Side-chain substitutions in an antibody Fv against a LuxR-type helix-turn-helix domain

The target, from an HTH luxR-type domain-containing protein of the Terrabacteria group: MRGTVEGQSFVDPNVAGKLLSGYAAVSAPQPTATHYHLSEREGDILRLLAQGLSNADIAAQLFLTEGTVRNYTSEIFKKLGVSDRTQAAVVALKFGLVEI

The starting Fv: VH: QVQLVQSGSELKKPGASVKVSCKASGYTFTDFPINWVRQAPGQGLEWMGWIDADTGGTTYAQGFTGRFVFSLDTSVSTAYLQISSLKAEDTAVYYCARLMGYYFSPSPDPEDRPVWGQGTTVTVSS VL: DIQMTQSPSTLSASVGDRVTITCRASQSIKIGLAWYQQKPGKAPKLLIYKAKNLESGVPSRFSGSGSGTEFTLTISSLQPDDFATYYCQQAKSKPTTFGQGTKLEIK

Predicted starting complex, target first:
């Protein structure tokens, strides 16, 4: 546990450190989708995720099952070094990894 | 090789029921929804709806929200279309299909290619 | 729902002719359009996806164009194997919808 105020927990330092390291690298040339080794399917899903679509909405648009979309989003989070949907969307939009 | 194999043609009287099966092979059944498409004699293709093969969740097109029921048996990788209270206008070929959605990538994954069943003719005559 | 309207409904042509089939969407579907070929007693076969991309194994005499609301399928020089019914399909907006079809007959 680290540095809580009002009794709540901080964001996991390992996740925060990875995100901050990405921001520190932004003062250099921005990373690309190929830097993160995203497949074309993963890029399609990340784009829709960054637009705010739910897994159900993504599944409906790509004609996939919701379970398949969930599996892809988990793999995307791993490749981006993030832990949740909001962090993934932030990374995608901030670094221009997908077009909206 | 990816296949959807449907049950054989059916001849029914008005008021009866029919259940068409669609057995999938060559891919992970729970990865893709199964779409149902109707084609009346001499007419075009009409999307009836789909079933999410993982959750069992259904979506029915306008006009197919009553007598038409989609279901699954995932243990045998099979989707079903049941039509109750059959009417003469239900006479058609019924297809099951995996269809291609709207994607952004220039080269779709081979698994995203459409796959159609051979069709099942249901004939309803008095 | 997005209506897809094809024209013409029936087209008579000869081997070697160039033909064009049109599909119009009731509202923009951007490039979310596919073309299918269907022969009697057979399931539809994908020809073109994303308005203009040729499916693997489809002859290069087939081409697609358009975006937004108006799309065309062109066959540059008809072959005997091309006499069939052609359908457009949009998958951009829910629910997916098909055009009513264009039957291409030998003259």
């Amino acid at each position: 546990m680290r540095g809580t105020v009002e009794g709540q927990s901080f964001v996991d330092p390992n996740v925060a450190g990875k995100l901050l390291s990405g921001y520190a690298a932004v003062s250099a040339p921005q990373p690309t989708a190929t830097h993160y080794h995203l497949s074309e399917r993963e890029g399609d899903i990340l784009r829709l995720l960054a637009q705010g679509l739910s897994n159900a909405d993504i599944a409906a648009q790509l004609f996939l099952t919701e379970g398949t979309v969930r599996n892809y989003t988990s793999e995307i989070f791993k490749k981006l070094g993030v832990s949740d949907r909001t962090q993934a969307a932030v990374v995608a939009l901030k670094f221009g990894l997908v077009e909206i | 090789q990816v296949q959807l194999v449907q049950s054989g043609s059916e001849l029914k009287k008005p008021g009866a029921s029919v259940k068409v099966s669609c057995k999938a092979s060559g891919y992970t059944f729970t990865d893709f929804p199964i779409n149902w498409v109707r084609q009346a004699p001499g007419q075009g293709l009409e999307w009836m709806g789909w079933i999410d093969a993982d959750t069992g969740g259904t979506t029915y097109a306008q006009g197919f929200t009553g007598r038409f029921v989609f279901s699954l048996d995932t243990s045998v990788s099979t989707a079903y279309l049941q039509i109750s209270s059959l009417k003469a206008e239900d006479t058609a070929v019924y297809y099951c299909a995996r269809l291609m959605g709207y994607y952004f990538s220039p080269s779709p994954d081979p698994e995203d290619r459409p796959v159609w069943g051979q069709g099942t003719t249901v004939t309803v005559s008095s | 729902d997005i209506q897809m309207t094809q024209s013409p409904s029936t087209l008579s042509a000869s081997v070697g002719d160039r033909v064009t089939i049109t599909c119009r969407a009731s509202q923009s579907i951007k490039i979310g359009l596919a073309w299918y070929q269907q022969k009697p007693g057979k399931a539809p076969k994908l020809l073109i996806y994303k308005a203009k991309n040729l499916e693997s194994g489809v002859p290069s005499r087939f081409s697609g164009s358009g975006s937004g609301t108006e799309f065309t399928l062109t066959i540059s020089s008809l072959q005997p194997d091309d006499f069939a019914t052609y359908y457009c399909q949009q998958a951009k907006s829910k629910p997916t919808t098909f055009g009513q079809g264009t039957k291409l007959e030998i003259k």

The site spans helical target residues, including Glu40, Arg41, Asp44, Arg47, Ala60 to Leu62 and Glu66 to Thr68, plus the loop Phe63, Leu64 and Thr65. Heavy-chain CDR-H1 and CDR-H2 meet that loop, CDR-H3 reaches the charged stretch, and light-chain CDR-L3 touches target Phe63. Numbering runs sequentially along each chain. Every structure here, and every gain, loss or tie, is computed rather than measured.

1. With heavy-chain Asp31 to Asn and light-chain Gly32 to Trp, predicted binding weakens. Asn31, in CDR-H1, keeps its backbone hydrogen bonds to target Thr65 and Thr68 but loses the side-chain bond to Thr68. The new Trp finds no stable contact, and heavy-chain Pro106 leaves target Glu40. Neither substitution can be blamed individually.

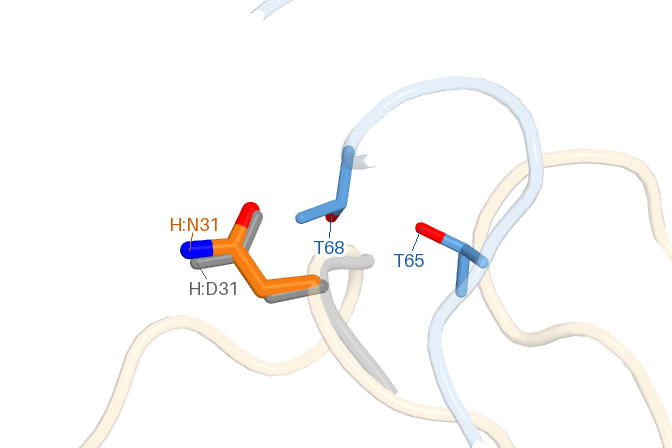
Heavy-chain Asp31 to Asn beside target Thr65 and Thr68, with the old side chain gray, the new one orange and target residues blue. Here and below, any dashes link polar atoms that lie close in one sampled model; the text counts only contacts that most of the models share.

2. With heavy-chain Asp31 to Asn and light-chain Tyr49 to Lys, the Fv is expected to bind worse. This time Asn31 keeps every hydrogen bond, and framework position 49 has no lasting target contact either way. Heavy-chain Pro106 again leaves target Glu40, but the contacts offer no clear explanation.

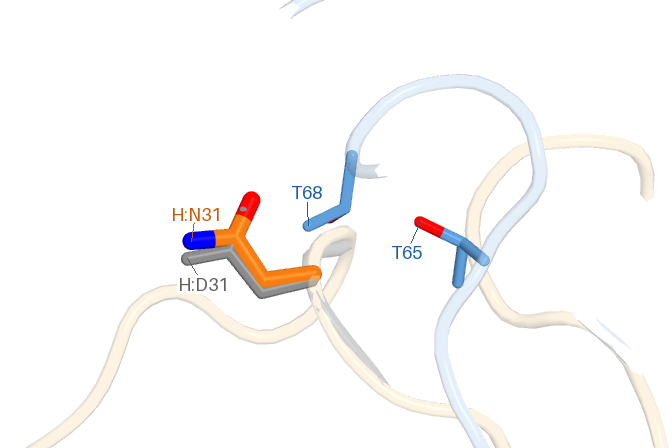
Heavy-chain Asp31 to Asn beside target Thr65 and Thr68.

3. Heavy-chain Ser105 to Arg with light-chain Ala91 to Ser is a predicted loss. In CDR-H3, Arg105 forms a salt bridge to target Asp44 but gives up the serine's backbone and side-chain hydrogen bonds to it. The more polar Ser91 only grazes target Phe63, where alanine packed. Either change could be costly.

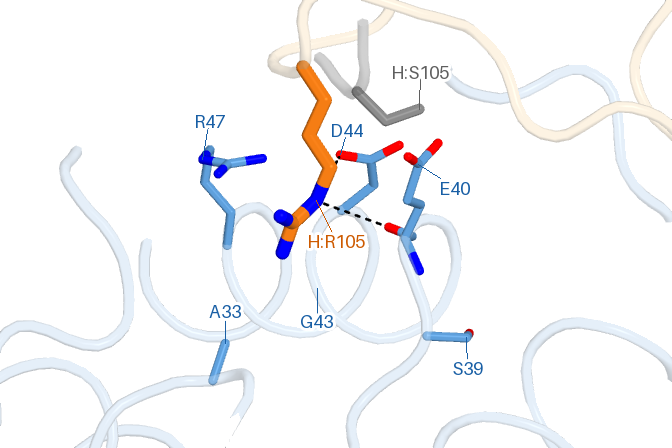
Heavy-chain Ser105 to Arg near target Glu40, Asp44 and Arg47.

4. Heavy-chain Phe104 to Asp with light-chain Ile31 to Asp is beneficial for modelled binding. Asp104 gives up the ring's packing on target Asp44 and Leu48, keeps the backbone bond to Asp44, and gains a salt bridge to target Arg47. That charge pairing may help, though light-chain Asp31 could contribute without a direct contact. Both carry forward in the running best.

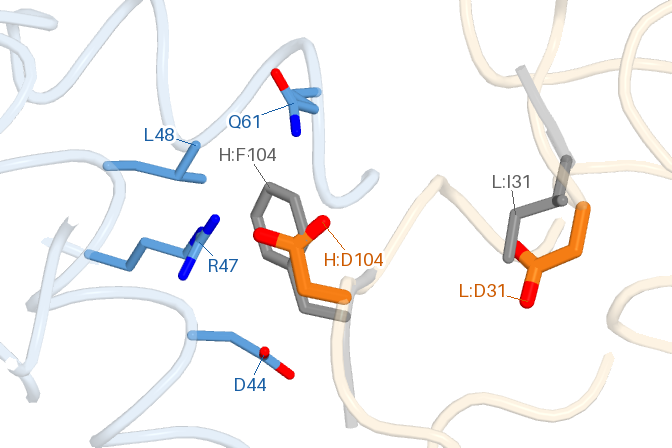
Heavy-chain Phe104 to Asp and light-chain Ile31 to Asp, with target Asp44, Arg47, Leu48 and Gln61.

5. With heavy-chain Thr55 to Tyr and Leu99 to Glu, the Fv is predicted to fall far below the running best. No reliable binding pose emerges. Thr55 only brushed target Glu66, whereas Leu99 packed on target Phe63. Placing a charge against that ring is a plausible cause, though the bulky Tyr may matter too.

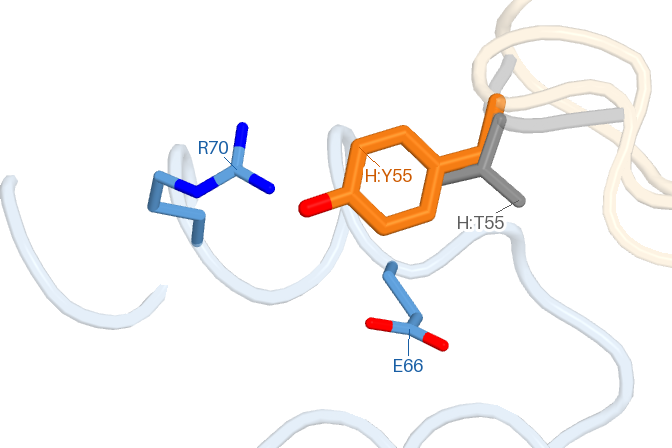
Heavy-chain Thr55 to Tyr near target Glu66 and Arg70, overlaid on the earlier design's pose.

6. With heavy-chain Asp52 to Phe and Tyr103 to Phe, predicted binding holds steady. Phe52 still packs on target Thr65, losing both a backbone contact with target Glu66 and the like-charge pairing there. Phe103 keeps packing on target Asp44 and Leu62 but loses the hydrogen bond to Leu62's backbone. Heavy-chain Asp54 picks up the Glu66 backbone bond, perhaps compensating. The running best stays.

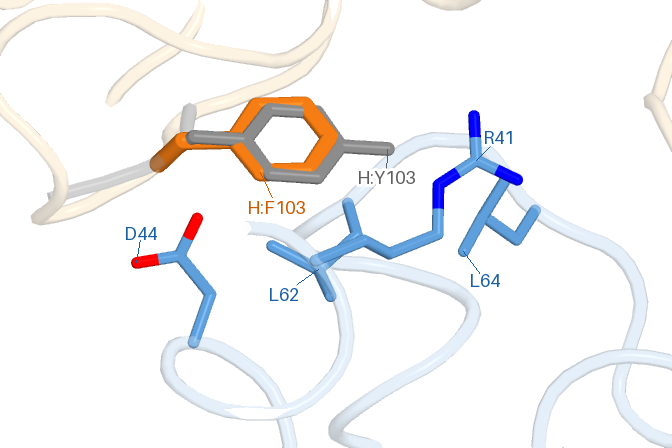
Heavy-chain Tyr103 to Phe among target Arg41, Asp44, Leu62 and Leu64.

7. With heavy-chain Leu99 to Tyr and Asp104 to Phe, the Fv is expected to bind far worse. The complex cannot be placed with confidence. The reversion removes the acid that paired with target Arg47, but the starting design docked with Phe104, so suspicion falls on Tyr99 being too large beside target Phe63.

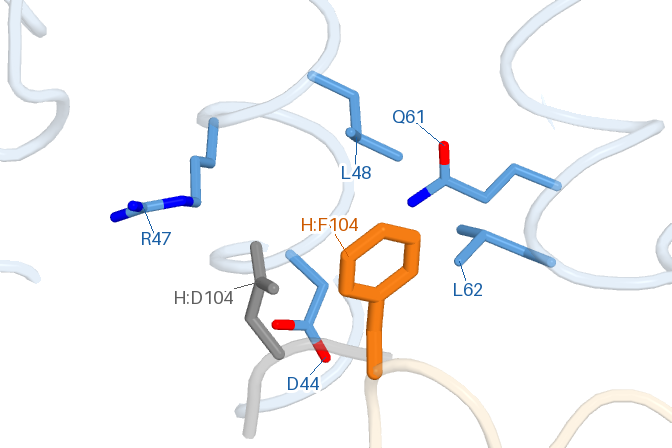
Heavy-chain Asp104 to Phe near target Asp44, Arg47 and Leu48, overlaid on the earlier design's pose.

8. Heavy-chain Tyr102 to Phe with Ser105 to Arg is a computed loss for binding. Phe102 keeps the backbone bond to target Gln61 and packs against it. Arg105 forms salt bridges to target Glu40 and Asp44, but the serine's hydrogen bonds vanish, as does the bridge from heavy-chain Asp104 to target Arg47. Added charge complementarity apparently does not make up for those losses.

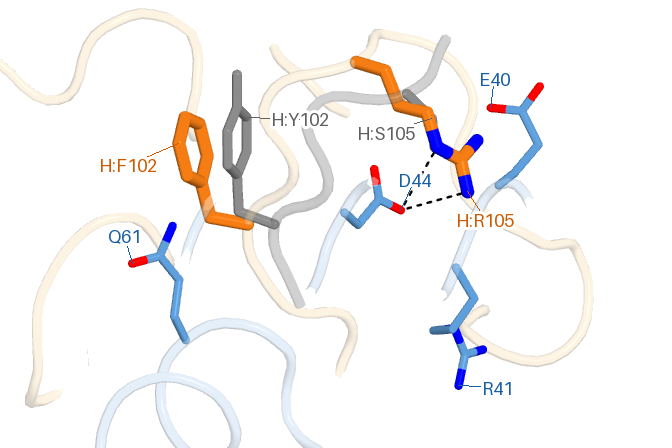
Heavy-chain Ser105 to Arg and Tyr102 to Phe, with target Glu40, Arg41, Asp44 and Gln61.

9. Heavy-chain Gly101 to His with Tyr103 to Phe is very harmful to predicted binding. His101 packs on target Gln61, Leu62 and Phe63, which glycine hardly reached, and bonds to Gln61's backbone. However, heavy-chain residues 102, 103 and 105 lose hydrogen bonds to target Gln61, Leu62 and Asp44 respectively. Since variant 6 tolerated Phe103, the histidine probably crowds CDR-H3 out of position.

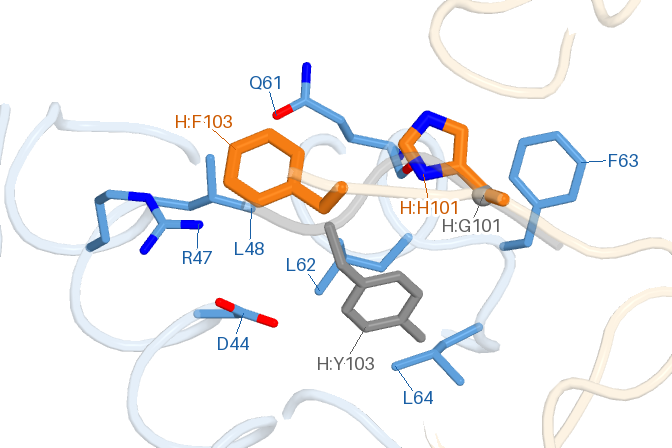
Heavy-chain Gly101 to His and Tyr103 to Phe, with target Asp44, Gln61, Leu62 and Phe63.

10. With heavy-chain Asp52 to Asn and Tyr103 to His, the modelled Fv badly underperforms the running best. Asn52 loses the bond to target Glu66's backbone. His103 bonds to target Asp44 instead of packing on it and drops the Leu62 backbone bond, while heavy-chain Asp104 loses its bridge to target Arg47. Variant 6 survived losing both backbone bonds, so the smaller, more polar ring may be the problem.

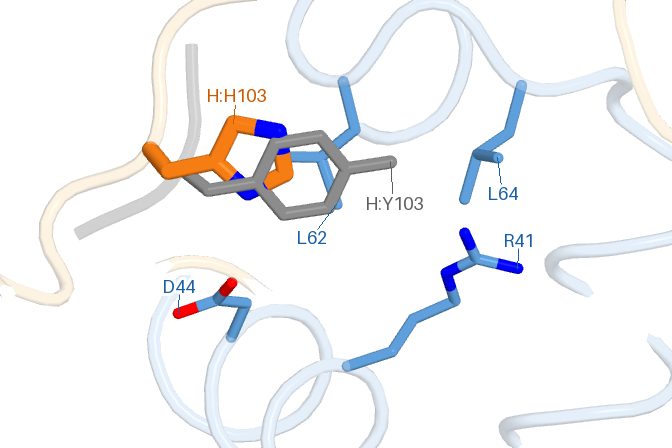
Heavy-chain Tyr103 to His among target Arg41, Asp44, Leu62 and Leu64.

11. With heavy-chain Tyr102 to Gly and light-chain Ala91 to Ser, predicted binding declines. Gly102 keeps the backbone bond to target Gln61, but may make the loop more flexible. Ser91 again loses alanine's packing on target Phe63. The two effects cannot be separated.

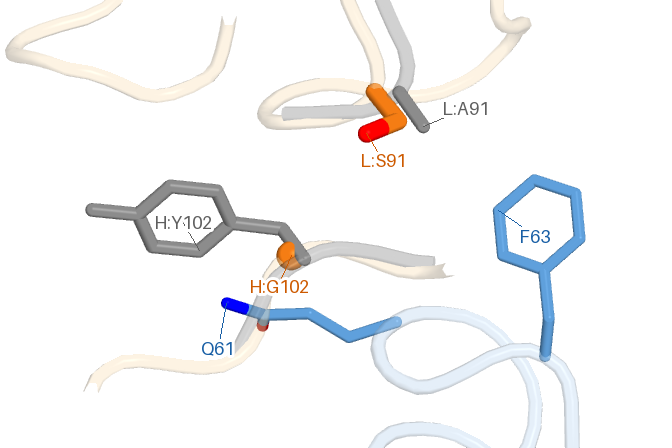
Heavy-chain Tyr102 to Gly and light-chain Ala91 to Ser, with target Gln61 and Phe63.

12. With heavy-chain Tyr102 to Leu and Asp112 to Asn, the Fv is expected to bind much worse. Leu102 loses the backbone bond to target Gln61, and neutral Asn112 loses the salt bridge to target Arg41. Heavy-chain Tyr103 also lets go of target Asp44 and the Leu62 backbone, suggesting a wider shift of CDR-H3.

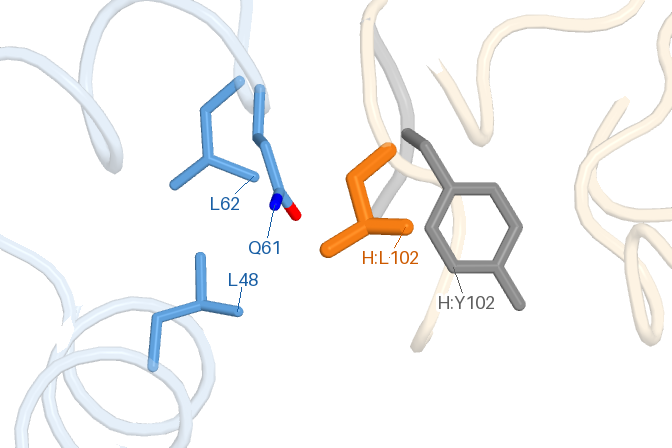
Heavy-chain Tyr102 to Leu near target Leu48, Gln61 and Leu62.

13. Heavy-chain Asp31 to Asn with Pro114 to Gly is a predicted gain. Asn31 reproduces the aspartate's bonds to target Thr65 and Thr68, and position 114 stays off the target, so contacts do not explain the result. Because Asn31 also featured in two losses, Gly114 may be helping by relaxing the base of CDR-H3. Both join the running best.

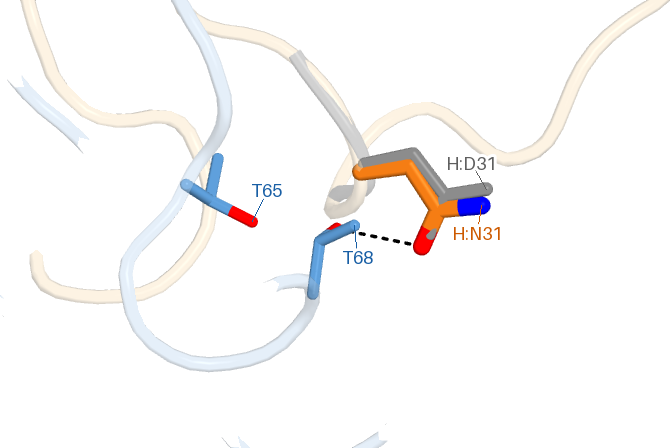
Heavy-chain Asp31 to Asn beside target Thr65 and Thr68.

14. Heavy-chain Leu99 to Ile with Ser105 to Gln is detrimental to computed binding. Ile99 still packs on target Phe63, while Gln105 keeps both bonds to target Asp44 and adds packing there and on Glu40. No contact loss accounts for the drop, so isoleucine's branching or glutamine's length may simply fit less well.

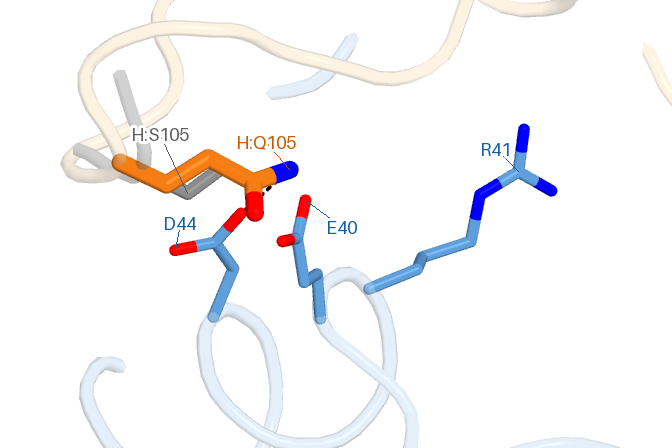
Heavy-chain Ser105 to Gln near target Glu40, Arg41 and Asp44.

15. With heavy-chain Thr55 to Asn and Asp112 to Leu, the Fv is predicted to outbind the running best. Asn55 only skims target Glu66, as threonine did. Leu112 packs on target Arg41 in place of the salt bridge, and heavy-chain Asp109 forms a new bridge to that arginine, despite lying near target Glu40. Arg41 thus gets both nonpolar cover and a countercharge, which may explain the gain. Both substitutions are kept.

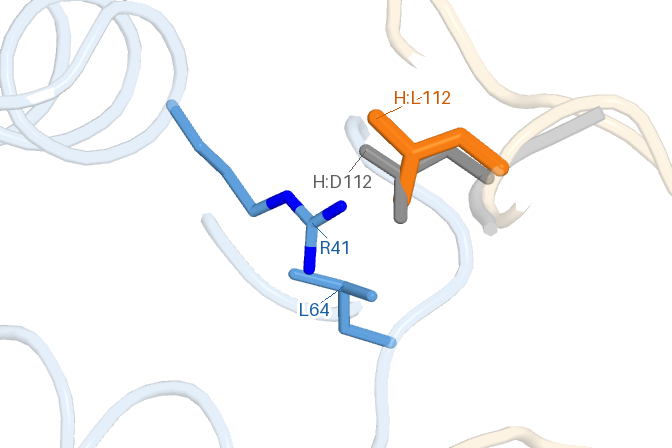
Heavy-chain Asp112 to Leu near target Arg41 and Leu64.

16. With heavy-chain Asp52 to Glu and Tyr103 to Phe, predicted binding drops sharply. Glu52 keeps the bond to target Glu66's backbone but no longer packs on Thr65, and Phe103 again loses the bond to target Leu62. Variant 6 tolerated Phe103, albeit in an earlier background, which points toward the longer acid fitting poorly.

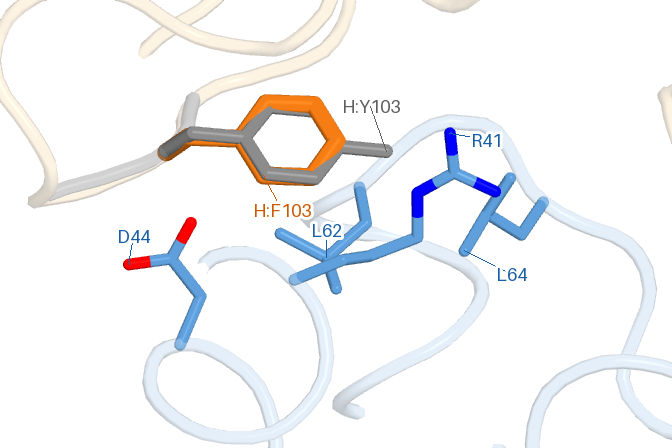
Heavy-chain Tyr103 to Phe among target Arg41, Asp44, Leu62 and Leu64.

17. With heavy-chain Glu111 to Tyr and Leu112 to Thr, the Fv is expected to bind less well. Both new residues pack on target Arg41, but Glu111's salt bridge is gone and threonine offers less nonpolar surface than leucine. Either could weaken the hold on that arginine.

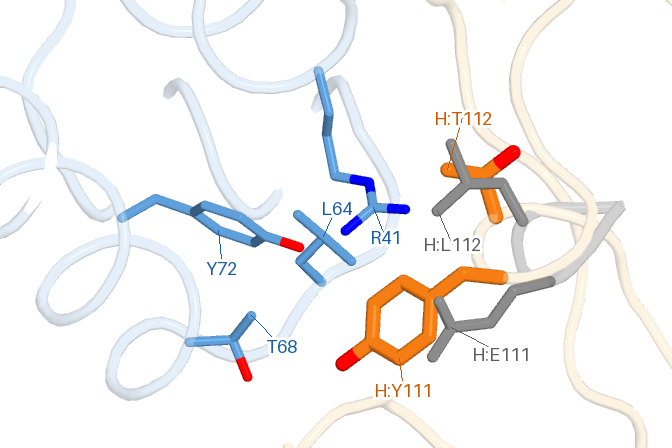
Heavy-chain Glu111 to Tyr and Leu112 to Thr, with target Arg41, Leu64, Thr68 and Tyr72.

18. Heavy-chain Leu99 to Arg with Pro106 to Lys is a large predicted loss. The model finds no dependable pose. Pro106 had little contact with target Glu40, though it may shape the loop. Arg99 puts a long, charged side chain where leucine met target Phe63, echoing the results with Glu and Tyr there.

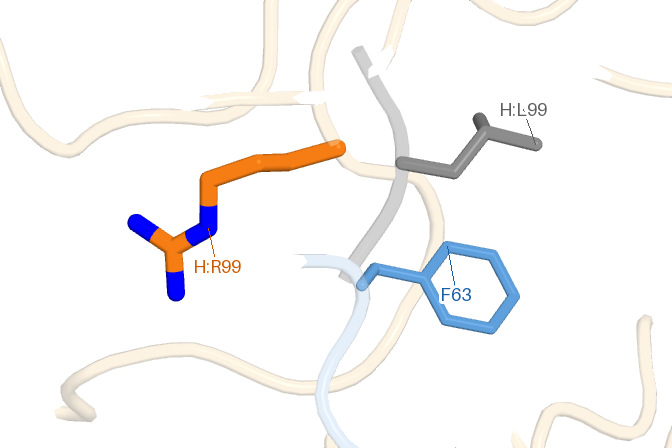
Heavy-chain Leu99 to Arg near target Phe63, overlaid on the earlier design's pose.

The overall best is variant 15, with a confidently modelled interface and far better predicted binding than the start. It carries heavy-chain Asp31 to Asn, Thr55 to Asn, Phe104 to Asp, Asp112 to Leu and Pro114 to Gly, plus light-chain Ile31 to Asp.

Its sequence: VH: QVQLVQSGSELKKPGASVKVSCKASGYTFTNFPINWVRQAPGQGLEWMGWIDADNGGTTYAQGFTGRFVFSLDTSVSTAYLQISSLKAEDTAVYYCARLMGYYDSPSPDPELRGVWGQGTTVTVSS VL: DIQMTQSPSTLSASVGDRVTITCRASQSIKDGLAWYQQKPGKAPKLLIYKAKNLESGVPSRFSGSGSGTEFTLTISSLQPDDFATYYCQQAKSKPTTFGQGTKLEIK

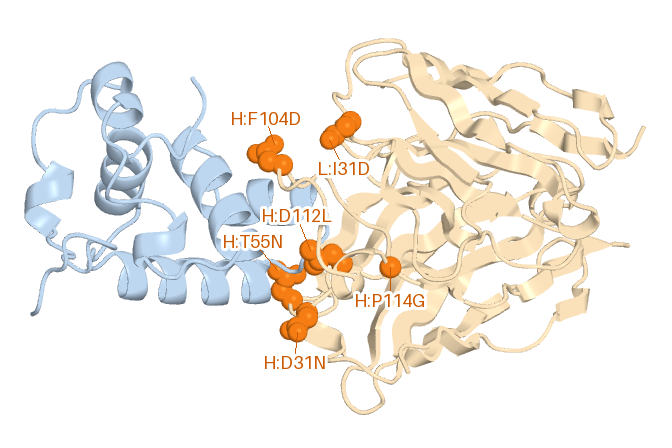
The final complex, with the target pale blue, the binder pale orange and side chains that differ from the start shown as orange spheres.

The predictions favor a snug, nonpolar surround for target Phe63, built from heavy-chain Pro33, Trp50 and Leu99 and light-chain Ala91 and Thr96. Target Thr65 and Thr68 take hydrogen bonds from CDR-H1, with Asp or Asn serving at heavy-chain 31, and heavy-chain Asp52 packs on Thr65. Along CDR-H3, the favored pattern is Gly101, Tyr102 bonding through its backbone to target Gln61, Tyr or possibly Phe at 103 against target Leu62, and a small Ser105 bonding to target Asp44.

Target Arg41 is best served by acids at heavy-chain 109 and 111 together with Leu112. Heavy-chain Asp104 arrived with a gain, but in the final model it lies near the like-charged target Asp44 and lacks its Arg47 bridge, so that pairing is uncertain.

Since substitutions came in pairs, individual blame remains an inference. Still, the predictions argue against charge or bulk at heavy-chain 99, His at 101 or 103, longer side chains at 105, Glu at 52, and Ser at light-chain 91, and against adding contacts at the expense of CDR-H3's existing hydrogen bonds.